User: The target is a DUF1543 domain-containing protein from an unclassified Rickettsia, possibly just one domain of it: MKFFENQNNNKPKLFIFYLGGKIEKCNIEIHDVIFVVGQTDIEIANKIKEKWIGSIKSLHIDSWFMIENVDGFEIEVNQDKIKSTSNNLFLLI

The starting design is a 76-residue minibinder: MNKIYVDVDDDDYRMQRIEFSLERIDEETARSIQSSLRRELDRVDIDEYYFEVDLVRDDDDGDNIYIVIDVYRKEN

Structure prediction before any mutation:
Amino acid sequence: MKFFENQNNNKPKLFIFYLGGKIEKCNIEIHDVIFVVGQTDIEIANKIKEKWIGSIKSLHIDSWFMIENVDGFEIEVNQDKIKSTSNNLFLLI
Amino acid sequence: MNKIYVDVDDDDYRMQRIEFSLERIDEETARSIQSSLRRELDRVDIDEYYFEVDLVRDDDDGDNIYIVIDVYRKEN
């Protein structure tokens, strides 16, 4: 599944995923909602698999949404490494 | 400076709660951002879950406003 038009030089982006699938040896569909941050399709897919609580074989994405801009404000993601204090004015210590 | 910031601990966090820092943004603008987030989240086709989007002030510094998104399971 494609989340980015280009796999290079993306800033980290925040996503919401609505996931579906089955728990191992269970015929009942389950769902989950998670937030994921990533810069490439592969990184996002790997994080989804890590966070999914059911069978990987049955895992599917029912819907997703990238939260990039809200009300004229750009959302900038701070990860542990992004706290390097040199380039952006982040007021979180 | 039309940015808002989200802190993410990437390692072992199953995120069903996320916080945005609205540093140096007044309350009226913060409420506008909150309403816009609610509208965007309402467009996501999700069964069994809903979002709450809250404004929170720091008790020690009333100038610091955060938006908190929480994910809850519906009772059905």

How does it sit on the target?

Model: Its first strand pairs with the backbone of target Glu74, Glu76 and Asn78. Its helix lies against target Phe65, Val70 and Phe73, while other strands and loops cover target Leu14, Ile16, Tyr18, His31 through Val33, and Phe35. All structures and outcomes here are computed predictions, untested by experiment.

User: What happens with Phe20Ile and Glu23Met in the binder?

Model: This variant comes out far behind the start in the prediction. Phe20, on the second strand, rests against target Leu14 and Ile75, while loop residue Glu23 has no stable contact. Isoleucine may underfill that hydrophobic patch, but the variant cannot be placed reliably, so its contacts are unknown.

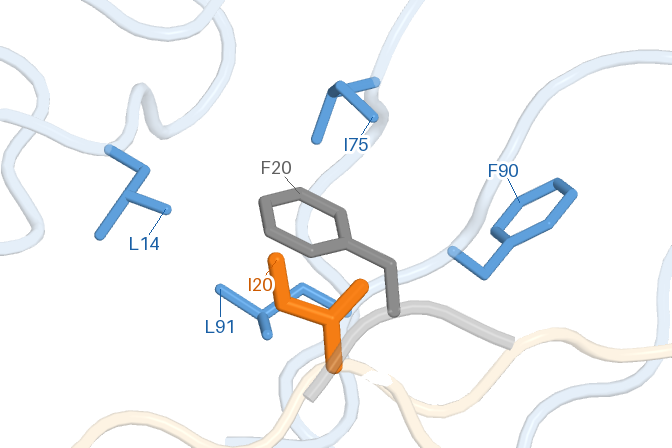
Phe20Ile near target Leu14 and Ile75, with the old side chain gray, the new one orange and target residues blue. Only one of the repeated predictions is pictured each time, with dashes for its possible hydrogen bonds; the text counts only contacts that most of the models share.

User: And Thr29Tyr with Asp47Ile?

Model: That also falls far behind the start. Helix residue Thr29 touches target Phe73, but tyrosine does not. In a loop, Ile47 loses the backbone hydrogen bond to target Tyr18, and bonds to target Asp71 and Ser63 disappear elsewhere. Either mutation could be responsible.

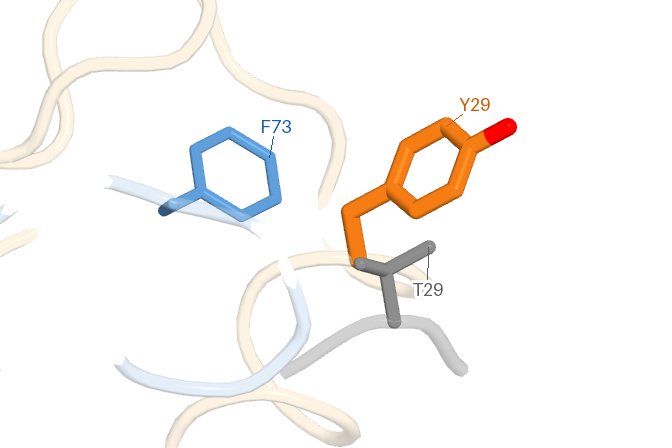
Thr29Tyr near target Phe73.

User: What about Gln16Thr and Glu23Trp?

Model: The prediction puts them behind the start. Loop residue Gln16 hydrogen-bonds to target Asp32 and the backbone of target Val33. Threonine, probably too short, does neither, and Trp23 finds no steady partner.

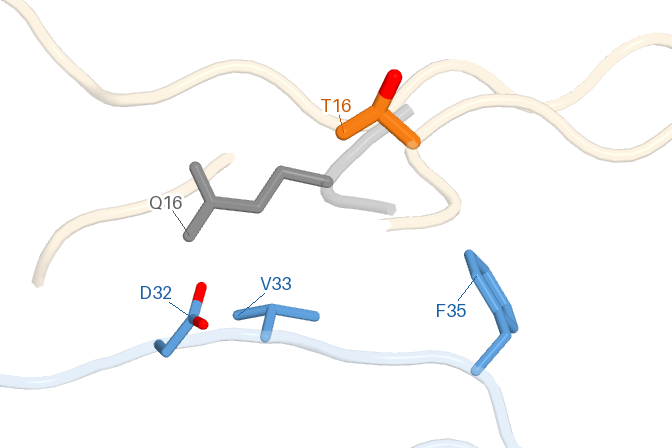
Gln16Thr near target Asp32 and Val33.

User: How do Met15Gly and Val44Leu fare?

Model: They come out ahead, making this variant the current lead. Gly15 gives up the loop's packing against target Phe35 but keeps the backbone hydrogen bond. On the helix, the longer Leu44 retains target Phe65 and also reaches target Ile16. That hydrophobic contact may outweigh a few losses elsewhere, though neither mutation is assessed alone.

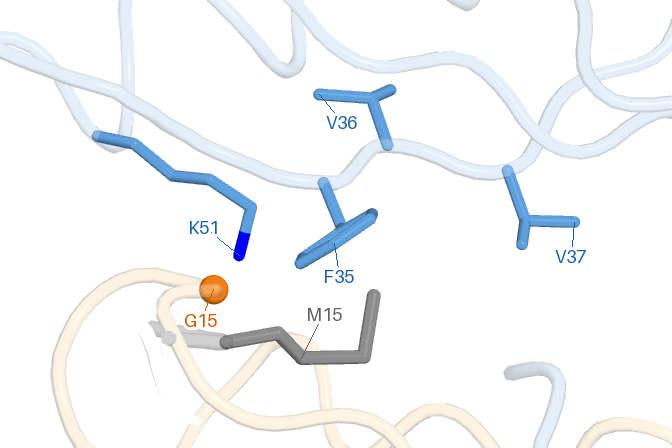
Met15Gly near target Phe35 and Val37.

User: What if Gln16Arg and Ile33Ala are added?

Model: The result lands far behind the current lead. It replaces glutamine's bonding group near target Asp32 and Val33, and trims a helix side chain resting on target Phe73. Either could matter, but no dependable arrangement emerges to show what happens.

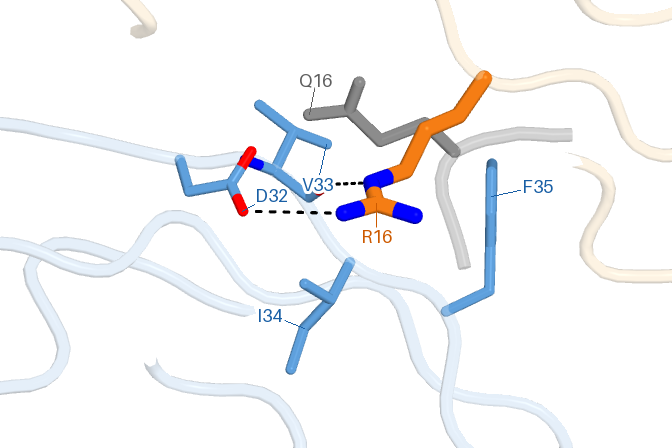
Gln16Arg near target Asp32 and Val33.

User: And Tyr49Trp with Phe51Trp?

Model: In the prediction, this third-strand pair comes out far behind. Trp49 still meets target Asp32 and Val33 but loses tyrosine's packing and hydrogen bond with target His31. Trp51 keeps phenylalanine's partners, target Ile16 and Val33. The missing hydroxyl or the extra bulk may be the cost.

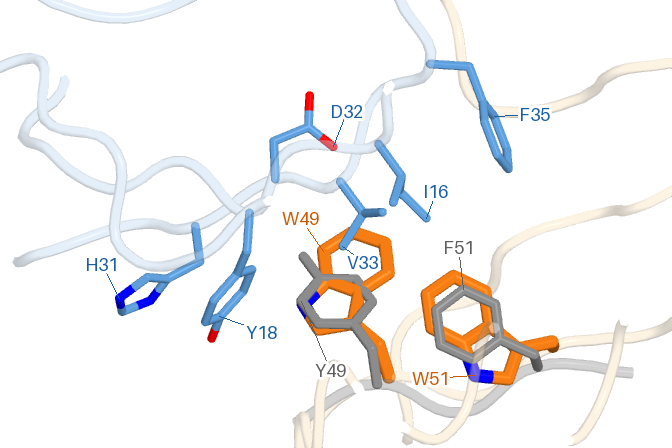
Tyr49Trp and Phe51Trp near target Ile16, His31, Asp32 and Val33.

User: What do Tyr13Pro and Ile18Ala do?

Model: They come out ahead and join the current lead. Tyr13 has no stable contact, and Pro13 only grazes target Lys51. On the second strand, Ala18 keeps target Phe35 but releases target Leu14, which binder Val6 picks up. Binder Val8 also gains target Phe35. Proline may favor a useful loop shape, but the contacts do not settle the cause.

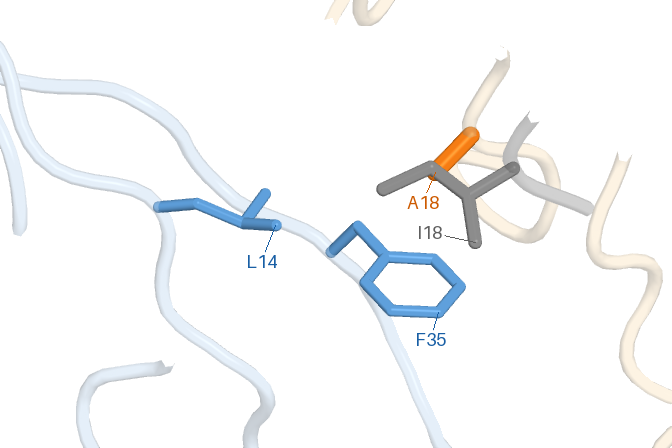
Ile18Ala near target Leu14 and Phe35.

User: How about Ile4Thr and Tyr5Met?

Model: That variant is predicted far behind. Ile4 lies against target Phe73 and Ile75 and pairs with the target backbone, whereas Thr4 merely brushes target Glu76. Met5 trades tyrosine's packing on that glutamate for a backbone bond, and binder Val6 loses target Val77 and Asn78. A smaller, polar residue at position 4 plausibly unsettles the first strand.

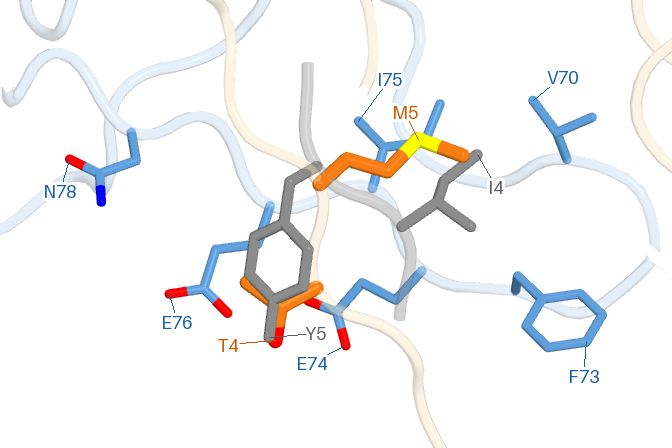
Ile4Thr and Tyr5Met near target Phe73, Ile75 and Glu76.

User: And Asp7Phe with Glu19Pro?

Model: They come out far behind the current lead. Both original residues hardly reach the target, while Phe7 meets target Asn78 and Asp80, and Pro19 meets target Ile82. However, the binder shifts, losing contacts with target Phe35 and Lys51. Proline lacks a backbone amide hydrogen and may distort the second strand.

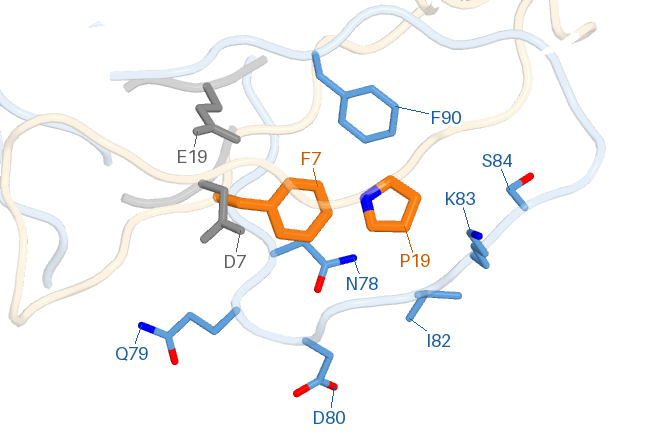
Asp7Phe and Glu19Pro near target Asn78, Asp80 and Ile82.

User: What comes of Tyr49Val and Val71Tyr?

Model: The prediction places them far behind. Val49 loses tyrosine's hold on target His31, Asp32 and Val33. On the fourth strand, Tyr71 adds hydrogen bonds to target Asp32 and Val33 but drops valine's contact with target Phe35. The new bonds apparently cannot make up for the losses.

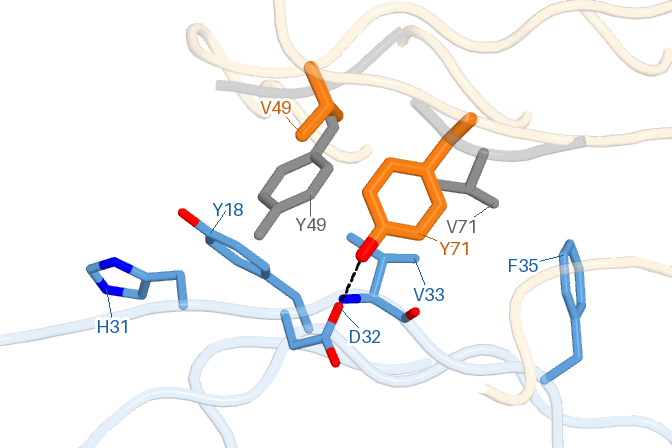
Tyr49Val and Val71Tyr near target His31, Asp32, Val33 and Phe35.

User: How do Ala18Leu and Arg57Phe compare?

Model: They come out about level, so the current lead stays. Leu18 regains target Leu14 alongside target Phe35, but binder Val8 and Phe51 each lose a hydrophobic contact. On the third strand, Phe57 drops arginine's faint touch on target Phe90. Position 18 seems to tolerate both small and larger nonpolar side chains.

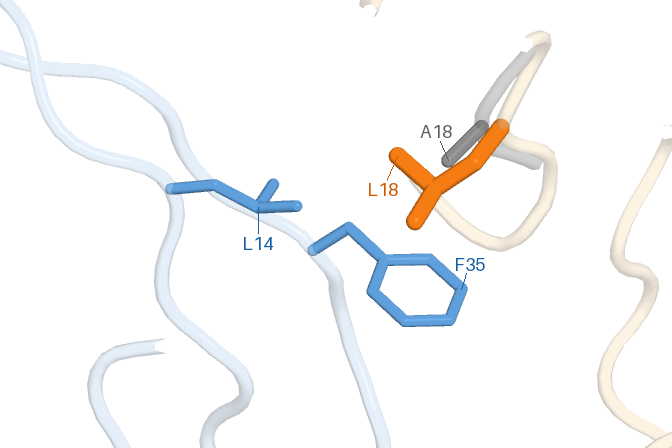
Ala18Leu near target Leu14 and Phe35.

User: What about Ile4Asn with Asp7Ala?

Model: This pair falls far behind. Asn4 loses isoleucine's packing and backbone pairing, while Ala7 gives up only marginal contacts. The binder shifts, and its Lys3 loses a salt bridge to target Glu76. As with threonine, a polar residue seems poorly suited to target Phe73 and Ile75.

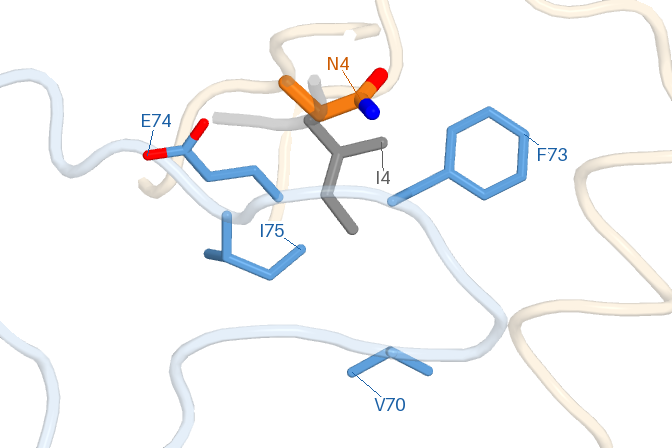
Ile4Asn near target Phe73, Glu74 and Ile75.

User: And Asp10Trp with Asp12Tyr?

Model: The prediction is essentially unchanged, and neither loop mutation is kept. Trp10 exchanges a salt bridge to target Lys47 for packing against target Val36, Lys47 and Lys51. Tyr12 loses a backbone hydrogen bond to target Lys51. The added packing may simply offset the lost polar contacts.

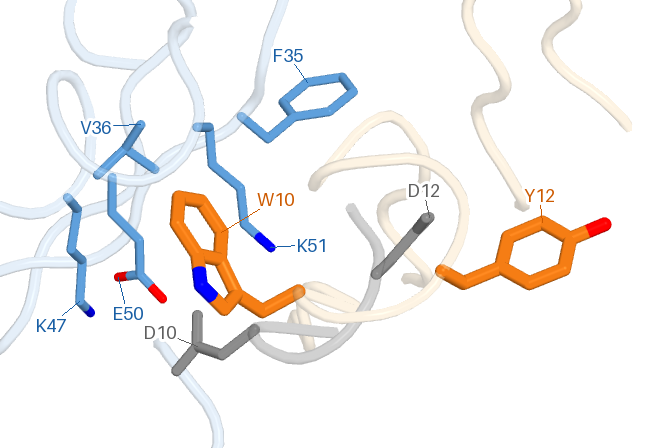
Asp10Trp and Asp12Tyr near target Val36, Lys47 and Lys51.

User: What do Ile25Tyr and Thr29Phe give?

Model: They come out behind the current lead. Both original residues touch target Phe73. Phe29 still does, but loop residue Tyr25 does not, and binder Ser32 loses its hydrogen bond to target Asp71. Two added rings may be too bulky here.

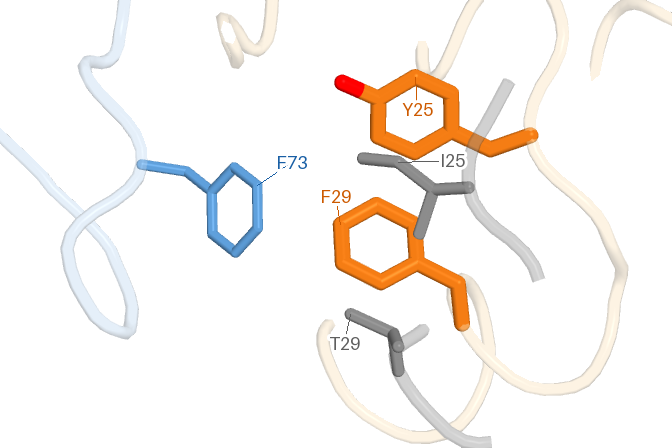
Ile25Tyr and Thr29Phe near target Phe73.

User: How about Asp7Trp and Ile46Ala?

Model: This variant comes out ahead in the prediction and becomes the current lead. Where Asp7 only skims the target, the broad ring of Trp7 lies against target Asp80 and Lys81. Loop residue Ala46 keeps target Tyr18 but releases target Val33, while the helix gains contacts with target Phe65 and Val70. Tryptophan's packing may help, but it is not isolated, and the earlier Phe7 variant shows that a ring here guarantees nothing.

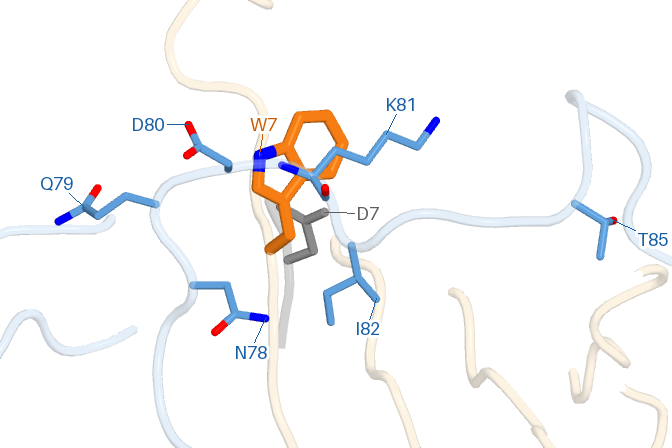
Asp7Trp near target Asn78, Asp80 and Lys81.

User: And Asn2Pro with Ser32Arg?

Model: They come out roughly even with the current lead and are not kept. Near the chain's start, Pro2 preserves asparagine's contacts with target Phe73 and Glu74. Arg32 turns a hydrogen bond to target Asp71 into a salt bridge, but its helix neighbors Ile33 and Ser36 lose their bonds to that aspartate, perhaps canceling any gain.

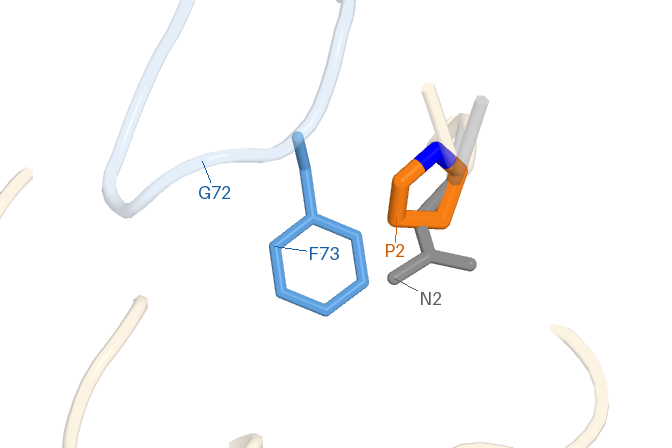
Asn2Pro near target Gly72 and Phe73.

User: Which design is best overall?

Model: The one carrying Met15Gly, Val44Leu, Tyr13Pro, Ile18Ala, Asp7Trp and Ile46Ala comes out far ahead of the start, with a confidently predicted interface. Its sequence is: MNKIYVWVDDDDPRGQRAEFSLERIDEETARSIQSSLRRELDRLDADEYYFEVDLVRDDDDGDNIYIVIDVYRKEN

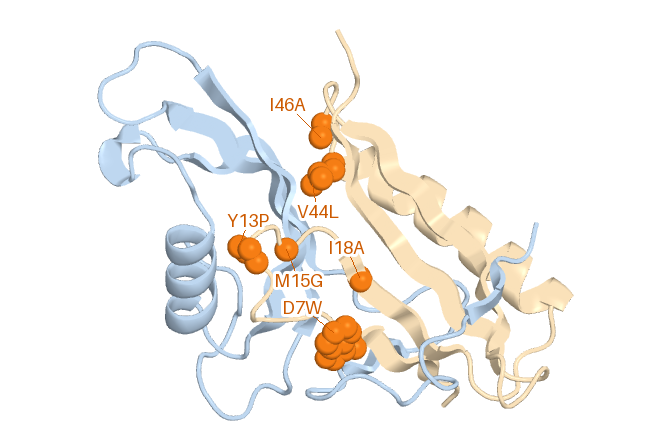
The whole final complex, with the target pale blue, the binder pale orange and side chains that differ from the start as orange spheres.

User: What does this target want from a binder?

Model: The predictions favor backbone pairing along target Glu74 to Asn78, supported by hydrophobic side chains: binder Ile4 against target Phe73 and Ile75, and binder Phe20 against target Leu14 and Ile75. Around target His31 to Val33, they favor the hydrogen-bonding amide of binder Gln16 and the ring and hydroxyl of binder Tyr49.

Because the mutations come in pairs, individual preferences are inferences. The favored variants put leucine at binder position 44, tryptophan at 7 and proline at 13, and accept small residues at 15, 18 and 46. The predictions argue against polar residues at 4, proline at 19 in the second strand, bulky rings crowding target Phe73, and replacing binder Gln16, Phe20 or Tyr49.